# Reading a Nanobody Interface on a Fungal EthD-Domain Protein

The target is an EthD domain-containing protein from the fungus *Talaromyces*; the sequence shown may be one domain of it. The binder is a nanobody, a single antibody domain that reaches its target mainly through three loops, CDR1 to CDR3. Residues are numbered sequentially along each chain as shown.

Target: MPIQGLIIAYRKPGLSPAEFQTHYENNHVPILQRLAGDDFFLSHQRFYLSRGDGVPTPATIVLGGDQDFDYDALTIVTFKDKEHMDRFNAKTGSPEARQEIEADEERFVDRSKLKIVLFGDVKETVNEKV

Starting nanobody: QVQLVESGGGLVQAGGSLRLSCAVSGRIDVTYSVGWFRQAPGKEREFVATIRLRDDSTLYADSVKGRFTISRDTAKNMVFLQMNSLKIEDTALYYCAVRSPGGLFNIDPRTGYYYWGQGTQVTVSS

The predicted pose of the binder on its target:
Amino acid sequence: MPIQGLIIAYRKPGLSPAEFQTHYENNHVPILQRLAGDDFFLSHQRFYLSRGDGVPTPATIVLGGDQDFDYDALTIVTFKDKEHMDRFNAKTGSPEARQEIEADEERFVDRSKLKIVLFGDVKETVNEKV
Amino acid sequence: QVQLVESGGGLVQAGGSLRLSCAVSGRIDVTYSVGWFRQAPGKEREFVATIRLRDDSTLYADSVKGRFTISRDTAKNMVFLQMNSLKIEDTALYYCAVRSPGGLFNIDPRTGYYYWGQGTQVTVSS
């Protein structure tokens, strides 16, 4: 059974949303790919909030308020199974790997707000008419 | 980097009390948990207690529940293990250790510790 998780990330104070996204895409994900090797996530999907042109750069909110969408990215990760997740954790959980990952997070993430949770059941309805 | 130094071990009579301290230095934030582990001669290292720094939630091994209390002093980056009603079976080398789930998806709070102290000896005599 696939295991999926959610990471909620907040940009480091002083970064723009664009700087946060660029670092996540060009620096952080490659670090994780290198450290995990073949045990990298089956999928690591980064969802960045749609934002208007103003200053500050607010999220495009359909329902809710600014306080409900104060994060900068939602990341959905997928492991094939528990054994895959355990191998990922072993490769990225050494003191050396942790030091590198955490040092890079300090460059672009507000770690005091970082949140990670696993999903239970994942259900999907697809439009069979298309 | 995180560094850990245990202190407060010693010799104590059964039924007595002892308080262990873990000084935590380096970059530490609310994503970390600090745990206590122990290893008696000839036995595997075992989990004793852990505290999550975000909200001070705690978990204890069944063998120490009700007798040991883990706590911390946020201002001094200190984590404590208050050990009451000590038994001869509590004799062990006690270690503090740190985990952070950032980049780890290990849901078991008793595992995944990757920075360790050197340990402090607790000896309980009759």

The site combines two kinds of surface. One is greasy, built from target residues such as I7, F41, V77, F79, M85, I116 and L118, and the binder's F105 sits against it. The other is charged: R98, E102 and E106 lie on helices, with R111 on a loop nearby. The binder's CDR1 works mostly on this charged side, while R54 in CDR2 hydrogen-bonds to the target's backbone at S112 and L114.

Structures and outcomes here are all computed: every effect comes from a structure prediction model's view of the interface, and no experiment has confirmed any of them. Each mutant is compared with the reference, meaning the best design so far.

## The CDR3 tip, its far end, and CDR1

Q: In CDR3, L104 packs on the target's N89 and I107 packs on L118. What happens with the swaps L104V and I107L?

A: The mutant ranks lower in the predictions, so the reference stays. V104 keeps N89 and adds the target's T92 and R98, while L107 keeps L118 and adds M85. Contacts are gained rather than lost, so they don't explain the drop.

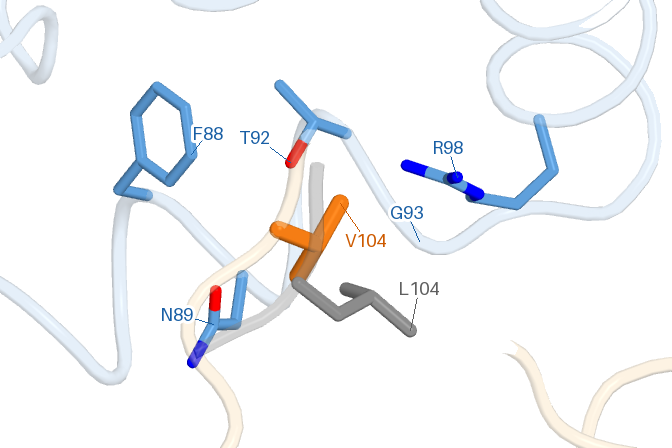
Close-up of L104V, with the old side chain in gray, the new one in orange and target residues including N89, T92 and R98 in blue. The close-ups each come from a single predicted structure, whose polar contacts are dashed; the text counts only contacts that most of the models share.

Q: D29 in CDR1 forms a salt bridge with the target's R111, despite having the like-charged E106 close by. Y114, late in CDR3, packs on R98. What do D29N and Y114H do together?

A: The predicted effect is strongly negative, and the reference is kept. The model finds no reliable placement for either new side chain, so their contacts can't be read. One likely factor is that N29 has no charge to pair with R111, but the share owed to H114 is unknown.

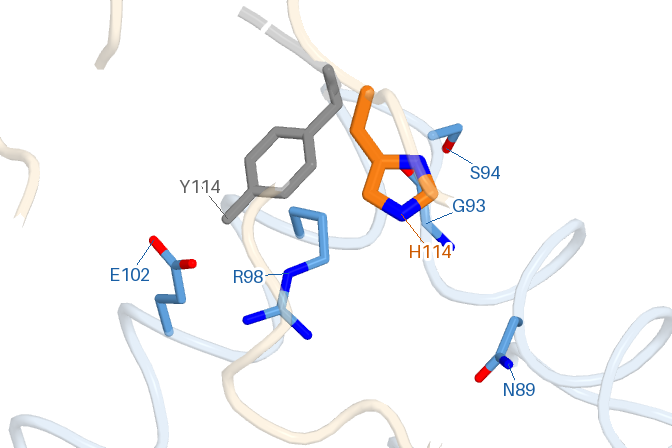
Close-up of Y114H, with target residues including R98, S94 and E102.

Q: P101 sits in CDR3 and only grazes the target's I116. Does P101V matter?

A: It is predicted to be tolerated, scoring level with the reference, which remains in place. V101 brushes I116 and R98. Elsewhere, the binder's Y32 gains packing on E102 while Y115 loses P95. One modest nonpolar side chain replaces another at the edge of the contact, which may be why so little changes.

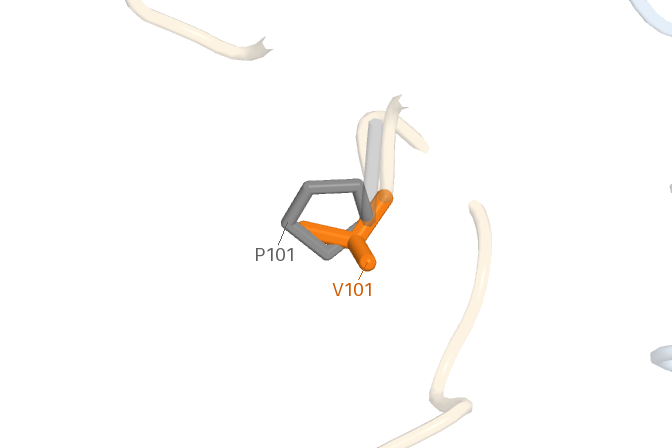
Close-up of P101V; no target residue is close enough to be drawn.

Q: Y32 in CDR1 hydrogen-bonds to the target's E102, and S100 in CDR3 lightly touches R98 and E102. What if Y32D, S100R and L104M arrive together?

A: The mutant is predicted to be highly damaging and is not carried forward. None of the three new side chains gets a trustworthy position. D32 would bring a negative charge towards E102, a plausible source of repulsion, but the three swaps can't be separated.

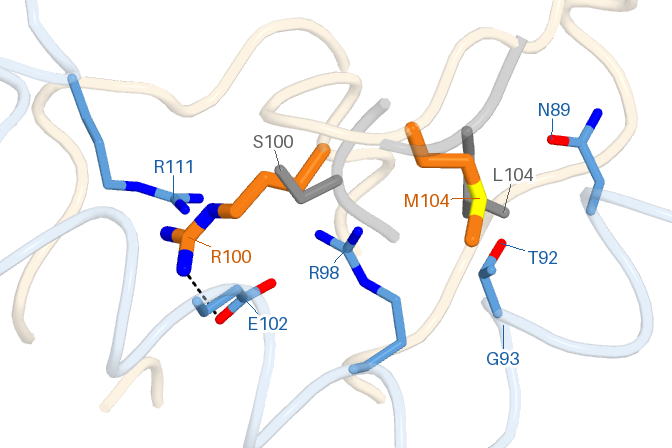
Close-up of L104M and S100R, with target residues including N89, R98, E102 and R111.

Q: Positions 29 and 114 again, now with D29Y and Y114D. Do these suit the target?

A: This mutant scores far below the reference in the predictions, so nothing changes hands. Again the model commits to no pose for the new residues. Y29 lacks the negative charge that D29 offers R111, which probably hurts; what D114 contributes can't be told from this pair.

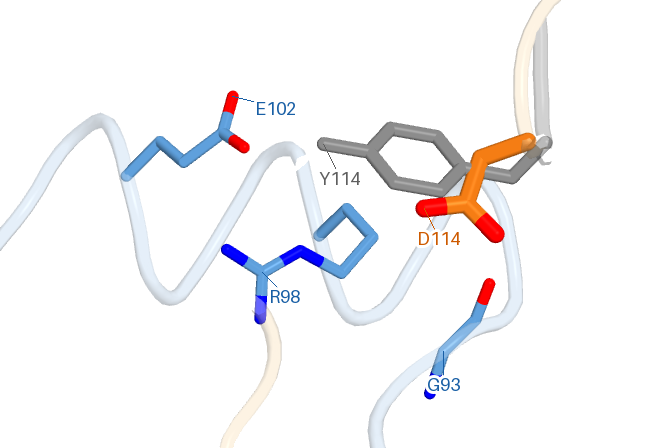
Close-up of Y114D, the variant laid onto the earlier design's pose, with the target's G93, R98 and E102.

## S100, L104 and the greasy pocket

Q: What if S100 loses its side chain and L104 becomes longer and more flexible, through S100G and L104M?

A: The pair is predicted to be harmful, and the reference holds. G100 keeps no lasting contact with the target, and M104 merely grazes F88, N89 and R98, where L104 packs on N89. Weaker contact at both positions may contribute, though neither swap can be blamed alone.

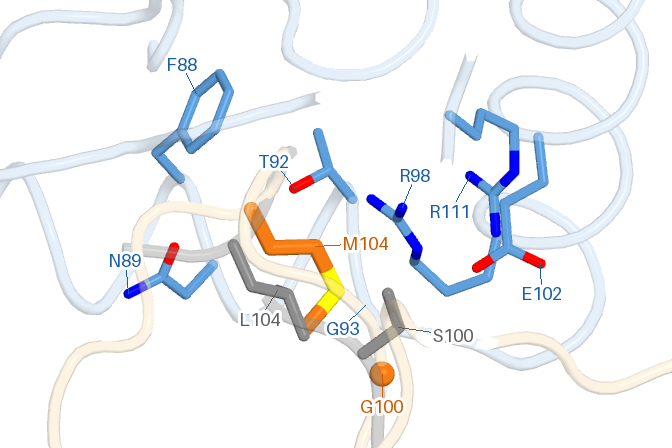
Close-up of L104M and S100G, with target residues including F88, N89, R98 and E102.

Q: F105 in CDR3 packs on the target's I7, F41, V77, F79, M85, I116 and L118, and its backbone hydrogen-bonds to N89. Can F105I, alongside S100T, do the same job?

A: The predicted effect is negative, and large; the reference survives. The modelled placement of both new residues is too uncertain to interpret. Isoleucine is smaller than phenylalanine and not aromatic, so it may fill the pocket less well, but S100T could also play a part.

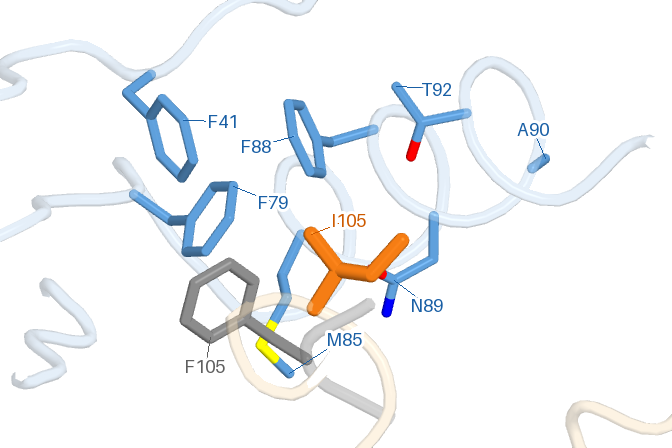
Close-up of F105I, the variant laid onto the earlier design's pose, with target residues including F41, F79, M85 and N89.

Q: S100 lies near both positive and negative target residues. What does S100R do by itself?

A: It ranks lower in the predictions, leaving the reference as it was. R100 gains a salt bridge with the target's E105 but sits close to R98 and R111. Nearby, T31 loses its hydrogen bond to R111, and R54 loses the one to L114's backbone. Repulsion between like charges probably outweighs the new salt bridge.

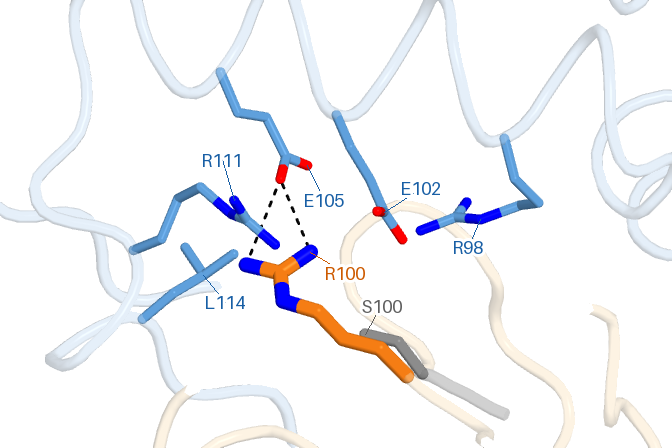
Close-up of S100R, with the target's R98, E102, E105, R111 and L114.

Q: Further along CDR3, what if I107T makes one contact more polar while Y114L replaces an aromatic ring with a compact greasy side chain?

A: This mutant is predicted to be advantageous and becomes the new reference. T107 still packs on the target's L118, and L114 keeps R98 while adding P95. In exchange, G102 loses a backbone hydrogen bond to R98 and Y115 loses P95. Nonpolar L114 plausibly suits P95, but the two swaps share the credit.

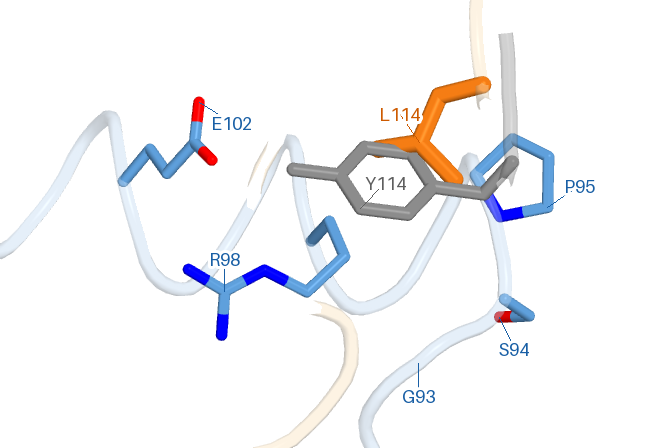
Close-up of Y114L, with target residues including P95, R98 and E102.

Q: R27 in CDR1 forms a salt bridge with the target's E106. What follows from R27S together with F105M?

A: The pair scores below the reference in the predictions and is dropped. S27 makes no steady contact, so the salt bridge is gone. M105 keeps V77, F79, M85, I116 and the backbone hydrogen bond to N89, but loses I7, F41 and L118. The lost charge pair and the reduced greasy contact may both count.

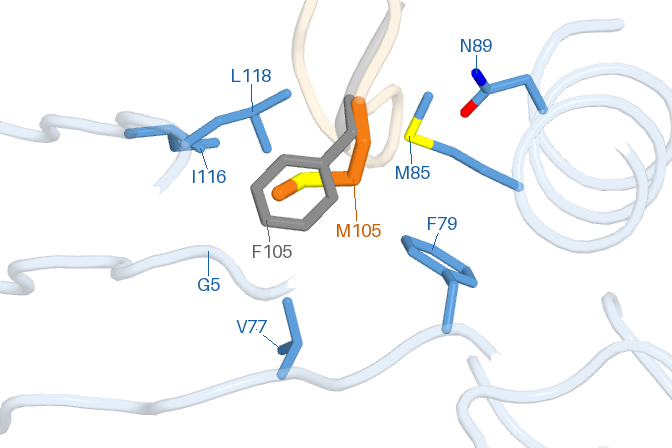
Close-up of F105M, with target residues including V77, F79, M85, N89 and L118.

## CDR1 against R111, and the CDR3 glycines

Q: D29 and T31 both engage the target's R111, one by salt bridge and the other by hydrogen bond. What if both turn nonpolar, as D29V and T31I?

A: The mutant is predicted to be severely damaging, and the reference stands. The model can't place either residue with confidence. Neither valine nor isoleucine has a side chain that can pair with R111's charge, which likely explains at least part of the loss.

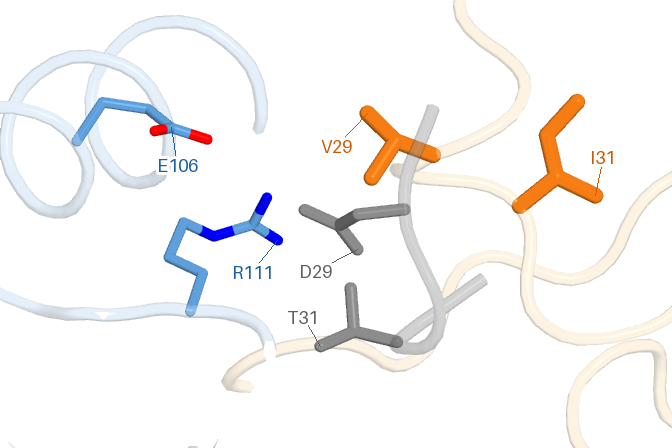
Close-up of D29V and T31I, with the target's E106 and R111.

Q: G102 in CDR3 lightly touches the target's G93 and R98. Does it help to give it a side chain, with G102H?

A: The swap is predicted to be harmless but no better, so it isn't adopted. H102 hydrogen-bonds to E105 and packs on E105, L114 and I116. The contacts don't show why these additions bring no predicted gain.

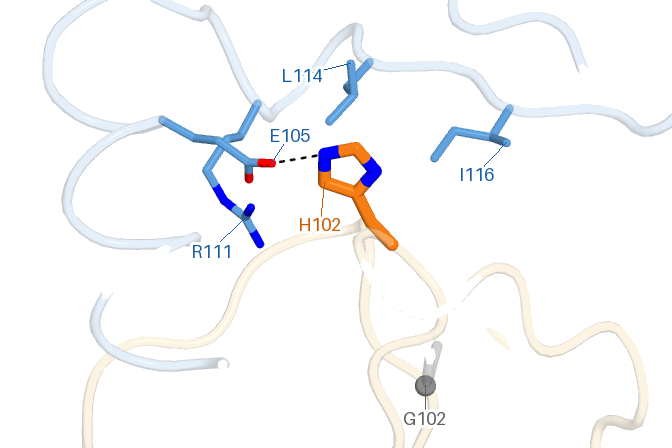
Close-up of G102H, the old binder laid onto the new pose, with the target's E105, R111, L114 and I116.

Q: Would a smaller polar side chain do more at the same place, with G102S?

A: The predicted effect is neutral, and the reference is unchanged. S102 hydrogen-bonds to the target's E105 and R111, and L104 regains packing on N89. However, F105 loses its packing on L118, which may offset the gains.

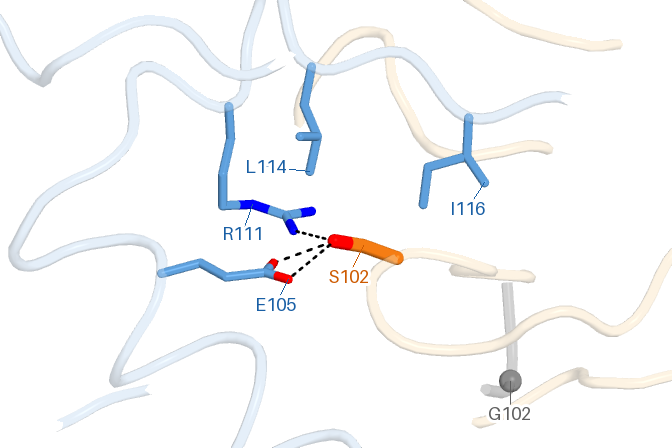
Close-up of G102S, the old binder laid onto the new pose, with the target's E105, R111, L114 and I116.

Q: In the reference, Y32 both packs on and hydrogen-bonds to the target's E102. What if Y32G removes that side chain?

A: It ranks far lower in the predictions and goes no further. G32 makes no steady contact, and D29 now lies near the like-charged E102 instead of E106. Glycine may also loosen the CDR1 loop, so the lost E102 contacts need not be the whole story.

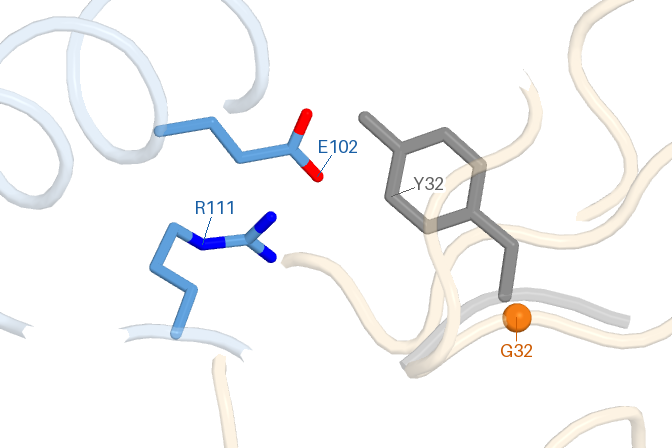
Close-up of Y32G, with the target's E102 and R111.

Q: G103 in CDR3 grazes several target residues, from F88 to R98. What do D29W, G102Y and G103Q do as a set?

A: The set is predicted to be strongly harmful, and the reference remains. No dependable pose emerges for any of the three. W29 can't supply the negative charge that meets R111, a probable factor, but the bulk added at the two glycines can't be judged separately.

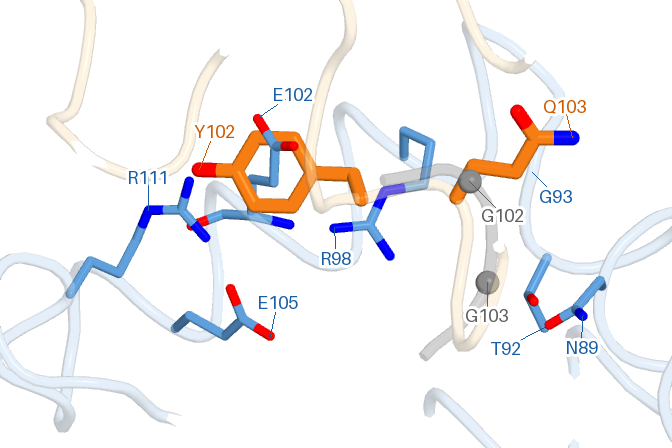
Close-up of G102Y and G103Q, the variant laid onto the earlier design's pose, with target residues including N89, R98, E102 and E105.

## P101, S100 and the CDR1 loop

Q: P101 now makes a backbone hydrogen bond to the target's R98. What does P101G change?

A: It scores above the reference in the predictions and takes its place. G101 shows no steady contact with the target, so contacts don't explain the gain. Glycine is more flexible than proline, which may let CDR3 settle more favorably.

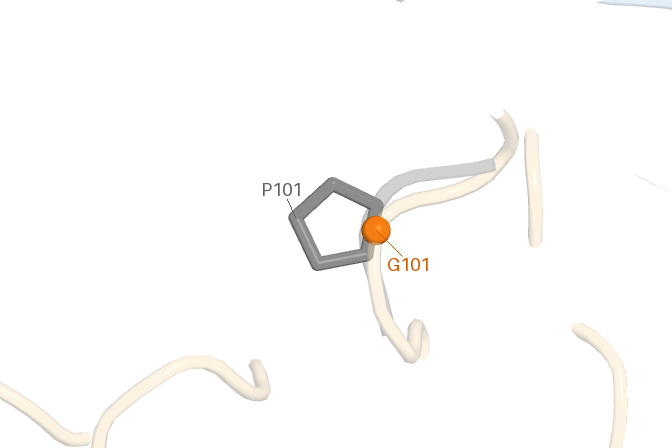
Close-up of P101G; no target residue is close enough to be drawn.

Q: Can histidine stand in for the aspartate in CDR1, with D29H made alongside S100T?

A: The predicted effect is negative, so the reference is retained. H29 hydrogen-bonds to the target's E106 and packs on R111, and T100 packs on and hydrogen-bonds to E102. Yet the D29 salt bridge is gone, and T31 loses its contacts with R111. Losing that charge pair may outweigh the new contacts.

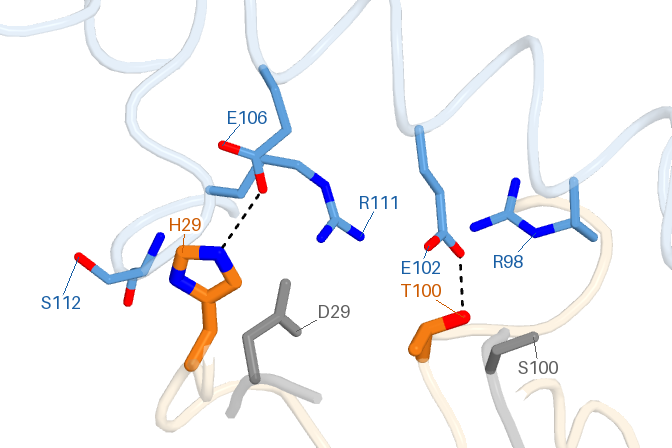
Close-up of D29H and S100T, with target residues including E102, E106 and R111.

Q: V30 in CDR1 packs on the target's S112, and L104 now only grazes its surroundings. What if V30D, Y32N and L104H come together?

A: The mutant is predicted to be helpful and becomes the reference. D30 and H104 graze the target, and N32 makes no steady contact. Elsewhere, R54 gains a hydrogen bond to R111's backbone, S100 packs on R98, and G101's backbone hydrogen-bonds to E102. D30's negative charge near R111 may help, but no single swap can take the credit.

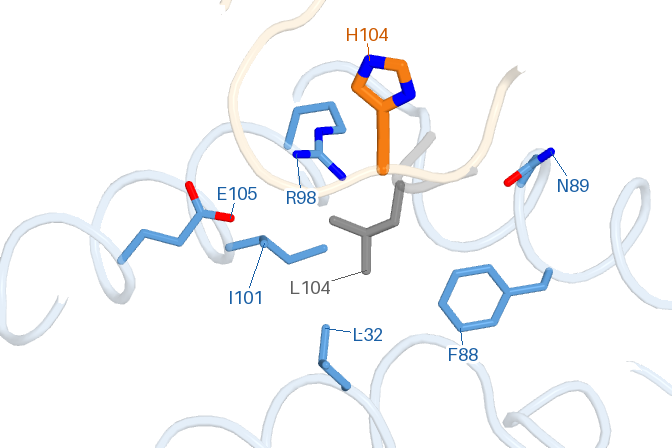
Close-up of L104H, with target residues including F88, N89, R98 and E105.

## The finished interface

The last reference is the best design overall, predicted to rank far above the start. It carries V30D, Y32N, P101G, L104H, I107T and Y114L.

Final nanobody: QVQLVESGGGLVQAGGSLRLSCAVSGRIDDTNSVGWFRQAPGKEREFVATIRLRDDSTLYADSVKGRFTISRDTAKNMVFLQMNSLKIEDTALYYCAVRSGGGHFNTDPRTGYLYWGQGTQVTVSS

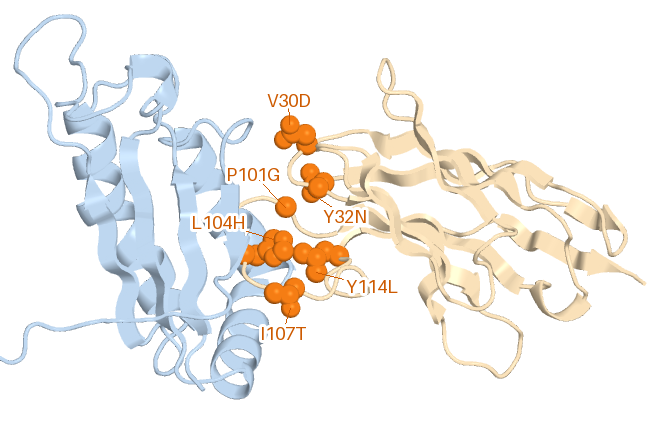
The whole final complex, target in pale blue and binder in pale orange, with the side chains that differ from the start as orange spheres.

## What this target wants from a binder

The predictions favor a large aromatic side chain at position 105, set into the greasy pocket around F79, M85 and I116. Isoleucine and methionine there both appear in lower-ranked mutants, though always with a second swap.

On the charged side, they favor a negative charge at position 29 to meet the target's R111. Asparagine, tyrosine, valine, tryptophan and histidine all feature in losing mutants, never alone. R27, paired with E106, also looks worth keeping, on thinner evidence. R54 was never changed, but its hydrogen bonds to the target's backbone persist in the final model.

Position 100 seems best left as a small serine: arginine alone is predicted to hurt, probably because R98 and R111 are close. Position 101 favors glycine, while 102 accepts histidine or serine without predicted gain.

Position 32 doesn't require tyrosine, since asparagine sits in the best design, but glycine is predicted to be very costly. Leucine at 114, threonine at 107, and the trio of D30, N32 and H104 are favored only as combinations, so their separate worth remains open.

Above all, the predictions advise against removing the negative charge facing R111, adding positive charge beside R98 and R111, or shrinking the aromatic anchor. They also caution that extra contacts alone don't guarantee a better design.